User: What chemical problem does this site pose? The target is a Knr4/Smi1-like domain-containing protein from Halobacillus litoralis, possibly just one domain of it, and the binder is a 93-residue minibinder.

Target sequence: MNLDIWVTNYDADPYKLGDIDELTINAYERSLKLKLPLSYKRILQNQNGGTIKYNSIHVGGFQEEDVYLEINHIYGVGYPGLLDSPYLIKEWDLLQDILVFNGEGNAWFALDYSSEPPHVIYIEADSKEVMKVAASFEEFLKNLLIKN

Starting binder: MEDAIKYSRQLLEISEAVLNNPLSDSEMLDKAAEFEVAGTRLVRAVQHEARKTGKTVEEVLKELEEQSEAYRKFIGLLGETVKKFEEFQKRRQ

The predicted pose of the binder on its target:
């Protein structure tokens, strides 16, 4: 699995937060009463959120036809970022027990803790339709790509 | 407004714990995370109230100050609390 997913030469990246270490991530997990997937913690040790090198995710195996969804950033631990999930859930009447890790208002990607390990879903804001994207965050990372 | 008052109480409790007790480094990390989480929730609760009622953030904060003793006390301790966290983070680096 490629853990080098971040755009690193973007000084004004609105999604990049201050660097974070493993002990601090663990303190946030305790405060939020949840566990981030190991693969998520691994990428956060390289950069605490930000713009990613990819622009799309391929959704296969869960749909009858190929689906490509746009994604260009992953949230870090902090604000604005992963700490916004309770607000987004309440504001948009989203599913309970999720952690939102991407979105800009018209759709979101989230970890869905109704399963163990949590799986990845995509939620359209207007319709509230939910699509399963990947069985795990590790699988999600493997399915990221560049699409024209 | 109910959420903003709740998060103000949480922030006050965290501030008092940090200022009134000798905490280990592990405990300080936990309090720093708790403080950031509750602070984020307070900011978002205030923004939500402003949008819902058609008021400015400033108007909502004034009402919160009038209605919540916990908010008033928290704000009074904020400078010292932030300084304590900053000193802690410098020690770690």
């Amino acid at each position: 699995m490629n853990l080098d997913i971040w755009v690193t030469n973007y000084d004004a990246d609105p999604y990049k937060l201050g660097d974070i270490d493993e002990l601090t991530i663990n303190a946030y997990e305790r405060s939020l009463k949840l566990k981030l997937p190991l693969s998520y913690k691994r990428i956060l040790q390289n950069q605490n959120g930000g713009t990613i090198k990819y622009n799309s995710i391929h959704v296969g195996g869960f749909q009858e036809e190929d689906v490509y969804l746009e994604i260009n950033h992953i949230y870090g631990v902090g604000y604005p970022g992963l700490l916004d999930s309770p607000y987004l859930i309440k504001e948009w009447d989203l599913l309970q027990d999720i952690l939102v890790f991407n979105g800009e208002g018209n759709a979101w990607f989230a970890l869905d803790y109704s399963s163990e390990p949590p799986h990845v879903i995509y939620i359209e804001a207007d319709s509230k339709e939910v699509m399963k994207v990947a069985a795990s965050f590790e699988e999600f990372l493997k399915n990221l790509l560049i699409k024209n | 407004m109910e959420d903003a008052i709740k998060y103000s109480r949480q922030l006050l409790e965290i501030s008092e714990a940090v200022l009134n007790n000798p905490l280990s480094d592990s405990e300080m990390l936990d309090k720093a995370a708790e403080f950031e989480v509750a602070g984020t929730r307070l900011v978002r609760a205030v923004q939500h109230e402003a949008r819902k009622t058609g008021k400015t953030v400033e108007e909502v904060l004034k009402e919160l100050e009038e209605q919540s003793e916990a908010y008033r006390k928290f704000i009074g301790l904020l400078g010292e609390t932030v300084k304590k966290f900053e000193e802690f983070q410098k020690r770690r680096q």

Expert: The site is mostly helical and mixes oily and charged groups. A binder has to cover the target's leucines and tyrosines, including L23, Y28, L83 and Y87, while accommodating charges such as R30, D84 and E91. The starting design does this mainly with its second helix. All structures and binding effects here are computed and would need experiments to confirm them.

User: Binder A33 rests against target A27 and Y28. Is the target predicted to be bound less tightly after A to V at position 33?

Expert: No, more tightly, and this design becomes the incumbent. Valine touches the same residues and probably fills the space better. Nearby, binder L29 gains contact with target T24 and A27, and binder E36 switches from packing against Y28 to hydrogen bonding with it.

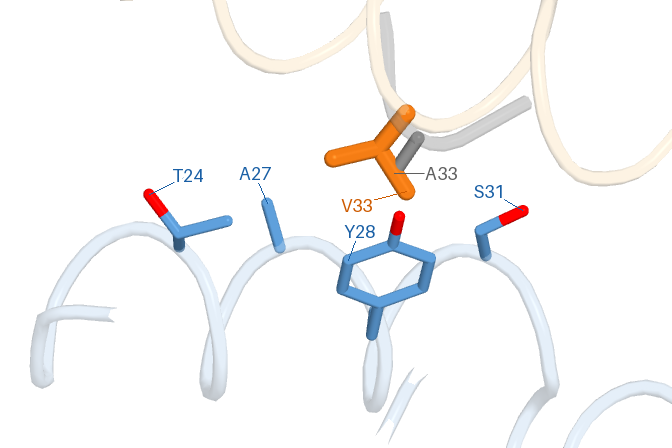
A to V at position 33 near target T24, A27, Y28 and S31, with the old side chain gray, the new one orange and target residues blue. Each close-up shows one of several predicted models, with close polar atoms joined by dashes; a bond that most other predictions lack is treated as absent in the text.

User: Binder E36 now hydrogen bonds to target Y28 and touches L83. Does E to D at position 36 look favourable or unfavourable for binding?

Expert: Favourable in the prediction, so the edit joins V33 in the incumbent. Aspartate keeps the hydrogen bond and leaves L83. The shorter side chain may hold that bond with less flexibility to lose.

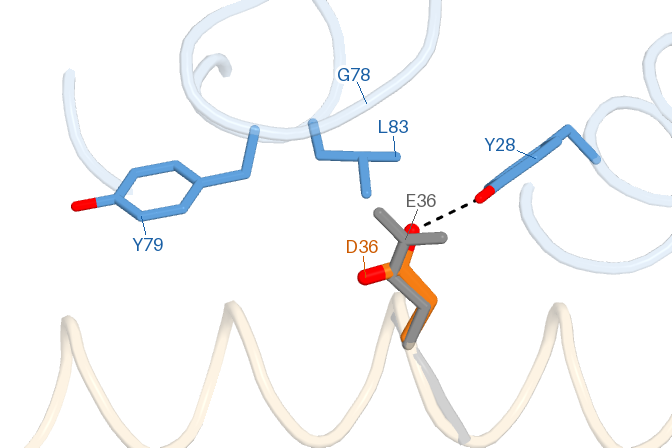
E to D at position 36, with target Y28, Y79 and L83.

User: Binder A17, in the first helix, has no lasting contact with the target. What is the expected affinity change for A to E at position 17?

Expert: None to speak of is expected, and the incumbent stays. Glutamate finds no steady partner either, presumably being too far from the target.

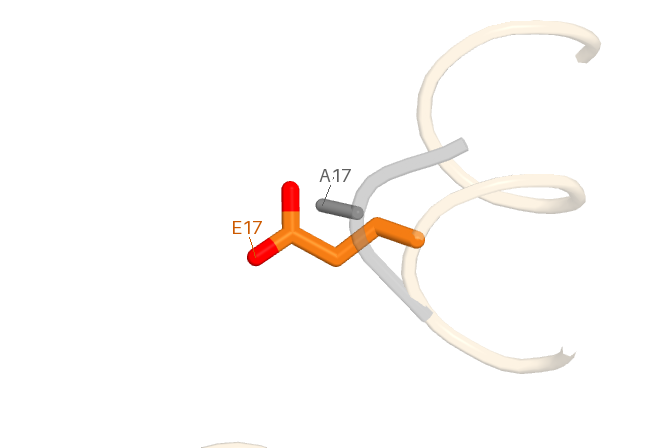
A to E at position 17, with no target residue close enough to draw.

User: Binder R41 only grazes target L32 and P86. Is R to E at position 41 likely to make the binder stickier?

Expert: No, it is predicted to be far less sticky, so R41 stays. Glutamate hydrogen bonds to target Y79, but binder V37, T40 and H48 lose their contacts with L32, L83 and K90, respectively. Reversing the charge on a helix that faces acidic D84 and E91 may unsettle its fit.

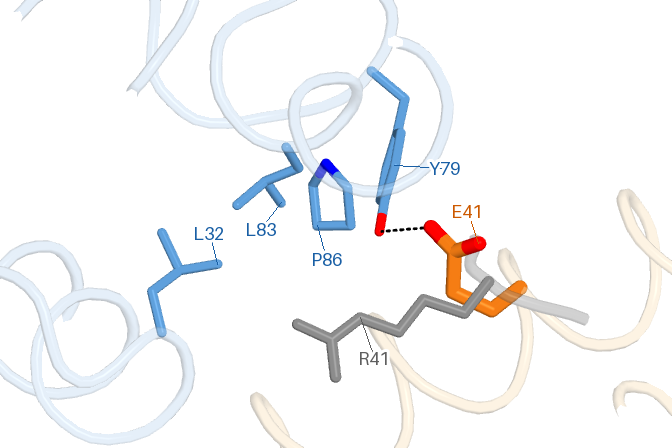
R to E at position 41, with target L32, Y79, L83 and P86.

User: Binder R44 lies against target Y79 and Y87 and forms a salt bridge with D84. True or false: R to A at position 44 would cost some predicted binding.

Expert: True, the model loses binding, and the edit is dropped. Alanine touches only Y87, apparently too short to cover both tyrosines, and has no charge to offer D84.

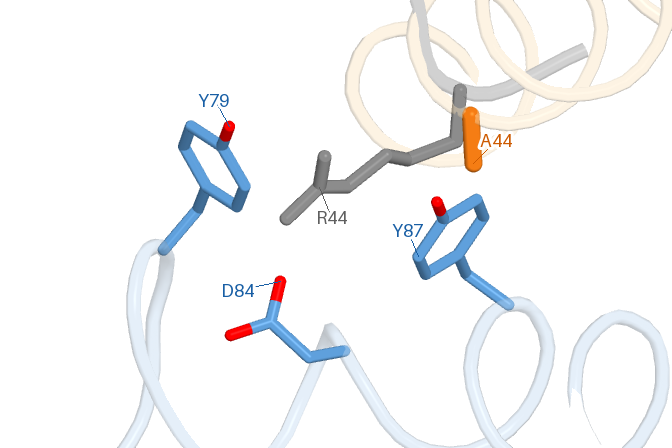
R to A at position 44, with target Y79, D84 and Y87.

User: Starting again from that arginine, is the target predicted to be bound less tightly after R to F at position 44?

Expert: No, about equally tightly, and the incumbent stands. Phenylalanine packs against Y79, D84 and Y87 without a salt bridge, while binder R51 loses its packing against target E91. A flat ring between the tyrosines may compensate for the missing charge.

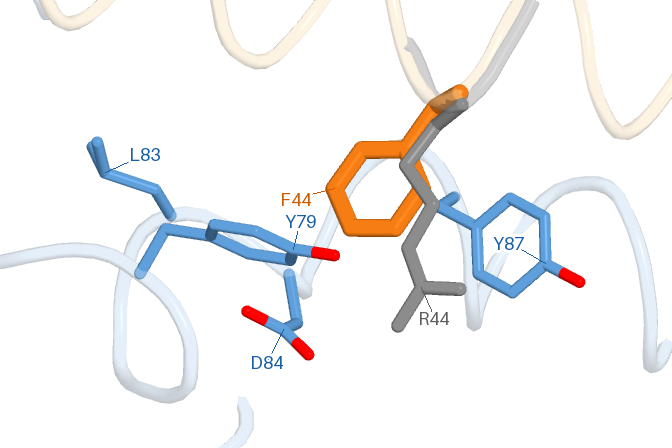
R to F at position 44, with target Y79, L83, D84 and Y87.

User: With the same arginine contacts at stake, does R to K at position 44 look favourable or unfavourable?

Expert: Unfavourable for predicted binding, so arginine remains. Lysine keeps both tyrosine contacts and the D84 salt bridge, and binder V43 reaches Y79. However, binder H48 leaves target K90, and R51 loses its salt bridge to E91. Charge alone seems insufficient: arginine and phenylalanine share a flat group that lysine and alanine lack.

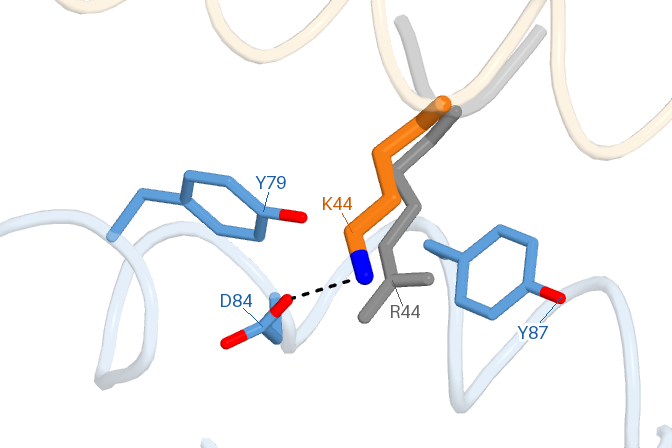
R to K at position 44, with target Y79, D84 and Y87.

User: Binder V33 sits on target A27 and Y28. What affinity change is expected from reverting it, V to A at position 33?

Expert: A predicted decrease, so valine is kept. Alanine touches the same residues and binder D36 picks up L83, but binder V37 loses Y28. This supports the idea that valine's extra bulk improves the local fit.

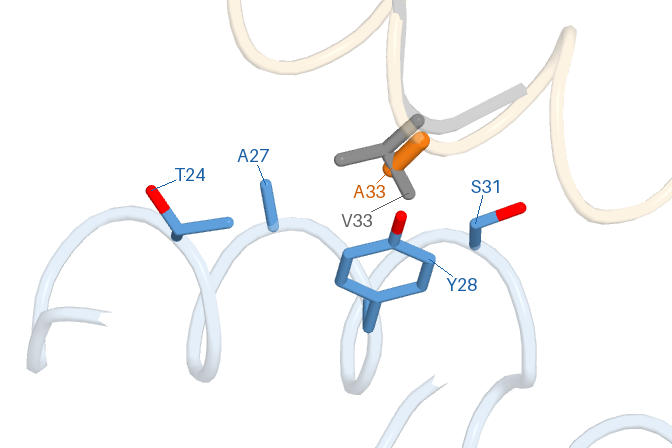
V to A at position 33, with target T24, A27, Y28 and S31.

User: Binder L29 contacts target L23, T24 and A27. Is L to F at position 29 likely to make the binder stickier?

Expert: No, much less sticky by prediction, and leucine stays. Phenylalanine meets the same residues, and binder R41 and H48 gain contact with P86 and Y87, respectively. Binder R92 loses its salt bridge to target D21. These contacts hardly explain so large a drop, though the rigid ring may fit poorly.

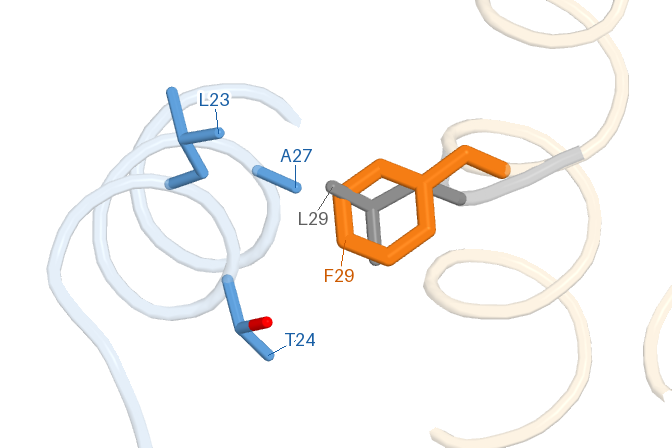
L to F at position 29, with target L23, T24 and A27.

User: Binder H48 touches target K90 and hydrogen bonds to E91. True or false: H to Y at position 48 would cost some predicted binding.

Expert: False; the computed binding improves greatly, making this design the incumbent. Tyrosine gives up the hydrogen bond but packs against Y87, K90 and E91. Binder R41 settles on P86, while R44 adds a hydrogen bond to Y79 and packing against D84. The larger ring probably covers Y87 and the carbon stems of the charged residues better.

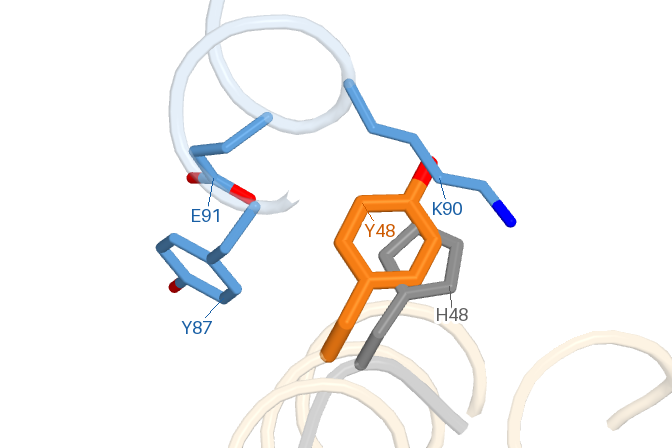
H to Y at position 48, with target Y87, K90 and E91.

User: Binder R44 now has those extra contacts, alongside its tyrosine packing and D84 salt bridge. Is the target predicted to be bound less tightly after R to W at position 44?

Expert: Yes, far less tightly, so the incumbent is unchanged. Tryptophan touches Y79 and Y87 and hydrogen bonds to D84, but the salt bridge and Y79 hydrogen bond disappear. Binder Y48 also loses Y87, and R41 loses P86. Although flat, the double ring may be too bulky beside Y48.

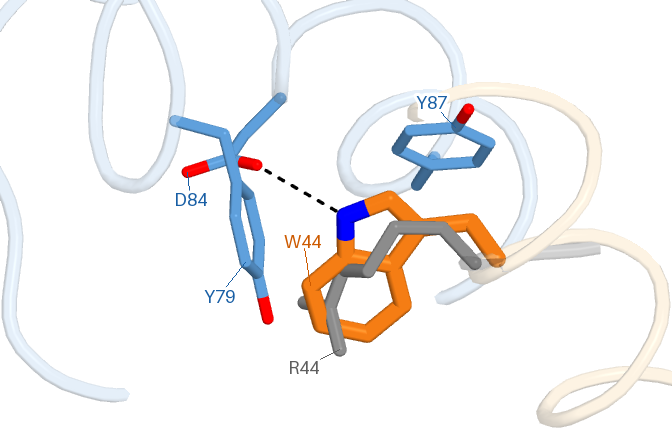
R to W at position 44, with target Y79, D84 and Y87.

User: Binder R41 rests on target P86 in the incumbent. Does R to F at position 41 look favourable or unfavourable?

Expert: Unfavourable according to the model, and the edit is set aside. Phenylalanine reaches L32, L83 and P86, yet binder R44 loses its Y79 hydrogen bond and D84 packing. Since glutamate also fares poorly here, arginine's positive charge or flexible reach may matter more than extra oily contact.

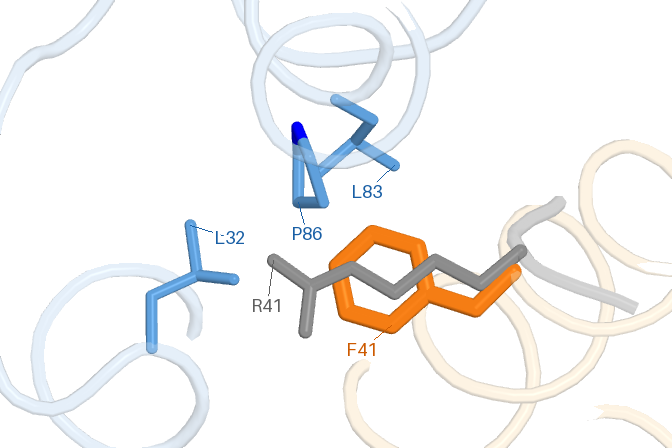
R to F at position 41, with target L32, L83 and P86.

User: Binder R92, in the fourth helix, forms a salt bridge with target D21. What is the expected affinity change for R to N at position 92?

Expert: Essentially none is predicted, and the incumbent holds. Asparagine makes no lasting target contact. The bridge probably adds little, as is common for charge pairs exposed to water.

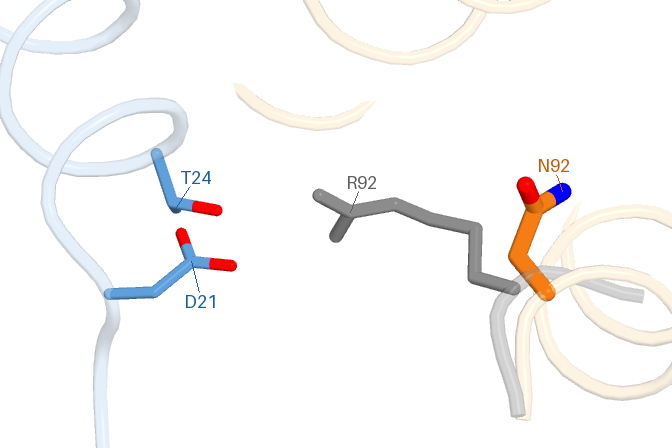
R to N at position 92, with target D21 and T24.

User: Binder R51 forms a salt bridge with target E91. Is R to Q at position 51 likely to make the binder stickier?

Expert: No, the prediction is less sticky, so R51 is retained. Glutamine only brushes Y87 and E91, and binder R41 loses P86. Shorter and uncharged, it presumably cannot secure this end of the helix as well.

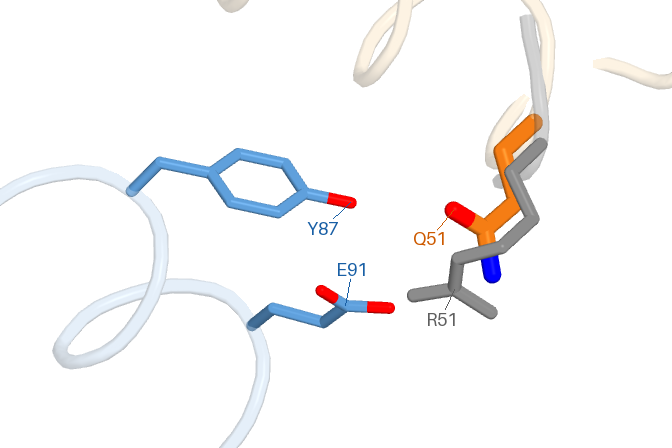
R to Q at position 51, with target Y87 and E91.

User: Binder L29 currently packs against target L23 and A27. True or false: L to V at position 29 would cost some predicted binding.

Expert: True, the modelled loss is large, and leucine remains. Valine misses L23 and scarcely reaches A27. Binder R41 loses P86, R44 loses its D84 packing, and R92 loses its bridge to D21. With phenylalanine also doing badly, this spot seems to need leucine's particular length and shape.

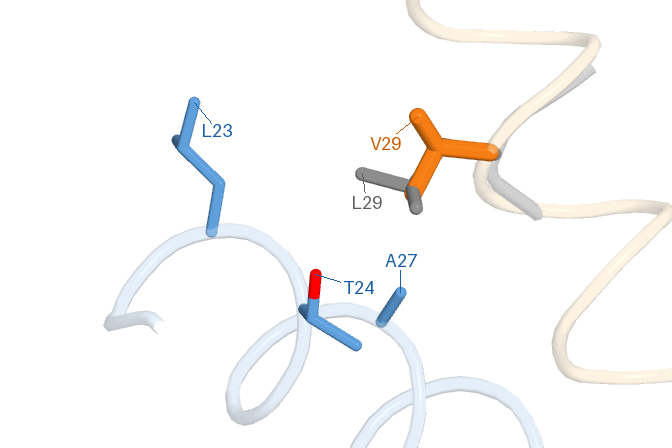
L to V at position 29, with target L23, T24 and A27.

User: Binder D30 forms a salt bridge with target R30. Is the target predicted to be bound less tightly after D to E at position 30?

Expert: No, about equally tightly, so aspartate stays. Glutamate preserves the bridge, while binder D36 gains packing against Y28 and R41 loses P86. The target's flexible arginine can probably meet an acid of either length.

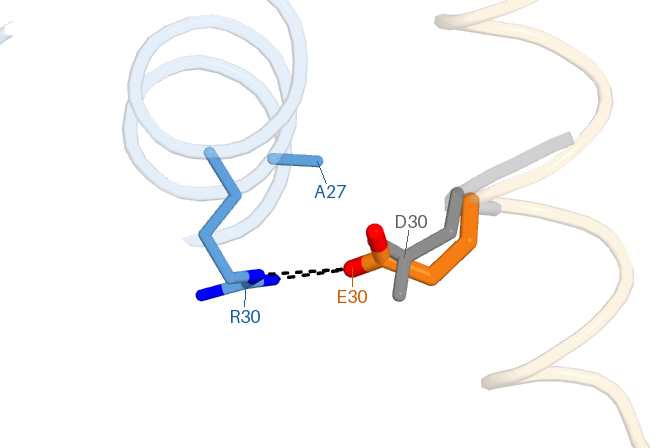
D to E at position 30, with target A27 and R30.

User: Which design is best overall, and what does this target want from a binder?

Expert: The best combines A to V at position 33, E to D at position 36 and H to Y at position 48. It is predicted to bind far better than the start, with a confidently modelled interface.

Final binder: MEDAIKYSRQLLEISEAVLNNPLSDSEMLDKAVEFDVAGTRLVRAVQYEARKTGKTVEEVLKELEEQSEAYRKFIGLLGETVKKFEEFQKRRQ

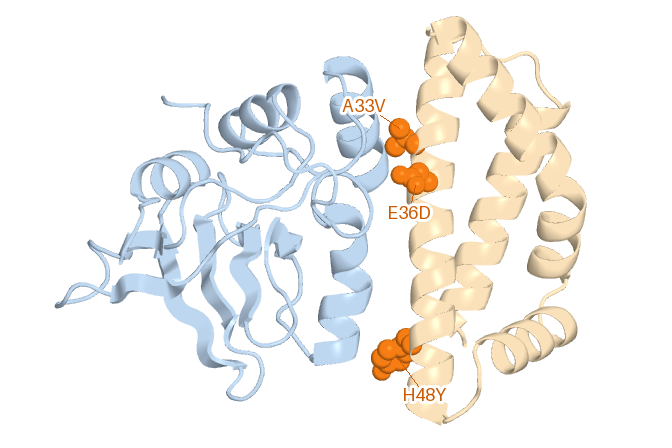
The whole final complex, with the target pale blue, the binder pale orange and side chains that differ from the start as orange spheres.

The predictions favour an interface carried by the binder's second helix. At one end, they prefer leucine at 29 against target L23 and A27, valine at 33 against A27 and Y28, and a short acid at 36 to hydrogen bond with Y28. Binder V37 and T40 cover target L32, L83 and Y79 in the middle, though neither is varied.

Further along, they favour arginine at 41 by P86, arginine at 44 across Y79, D84 and Y87, tyrosine at 48 over Y87, K90 and E91, and arginine at 51 paired with E91. Phenylalanine is tolerated at 44, at least with histidine at 48. Positions 17 and 92 look permissive, and either acid serves at 30.

The predictions argue against phenylalanine or valine at 29, alanine at 33, glutamate or phenylalanine at 41, alanine, lysine or tryptophan at 44, and glutamine at 51. Added contacts are no guarantee of improvement here; the favoured side chains fit their own patch while leaving their neighbours well seated.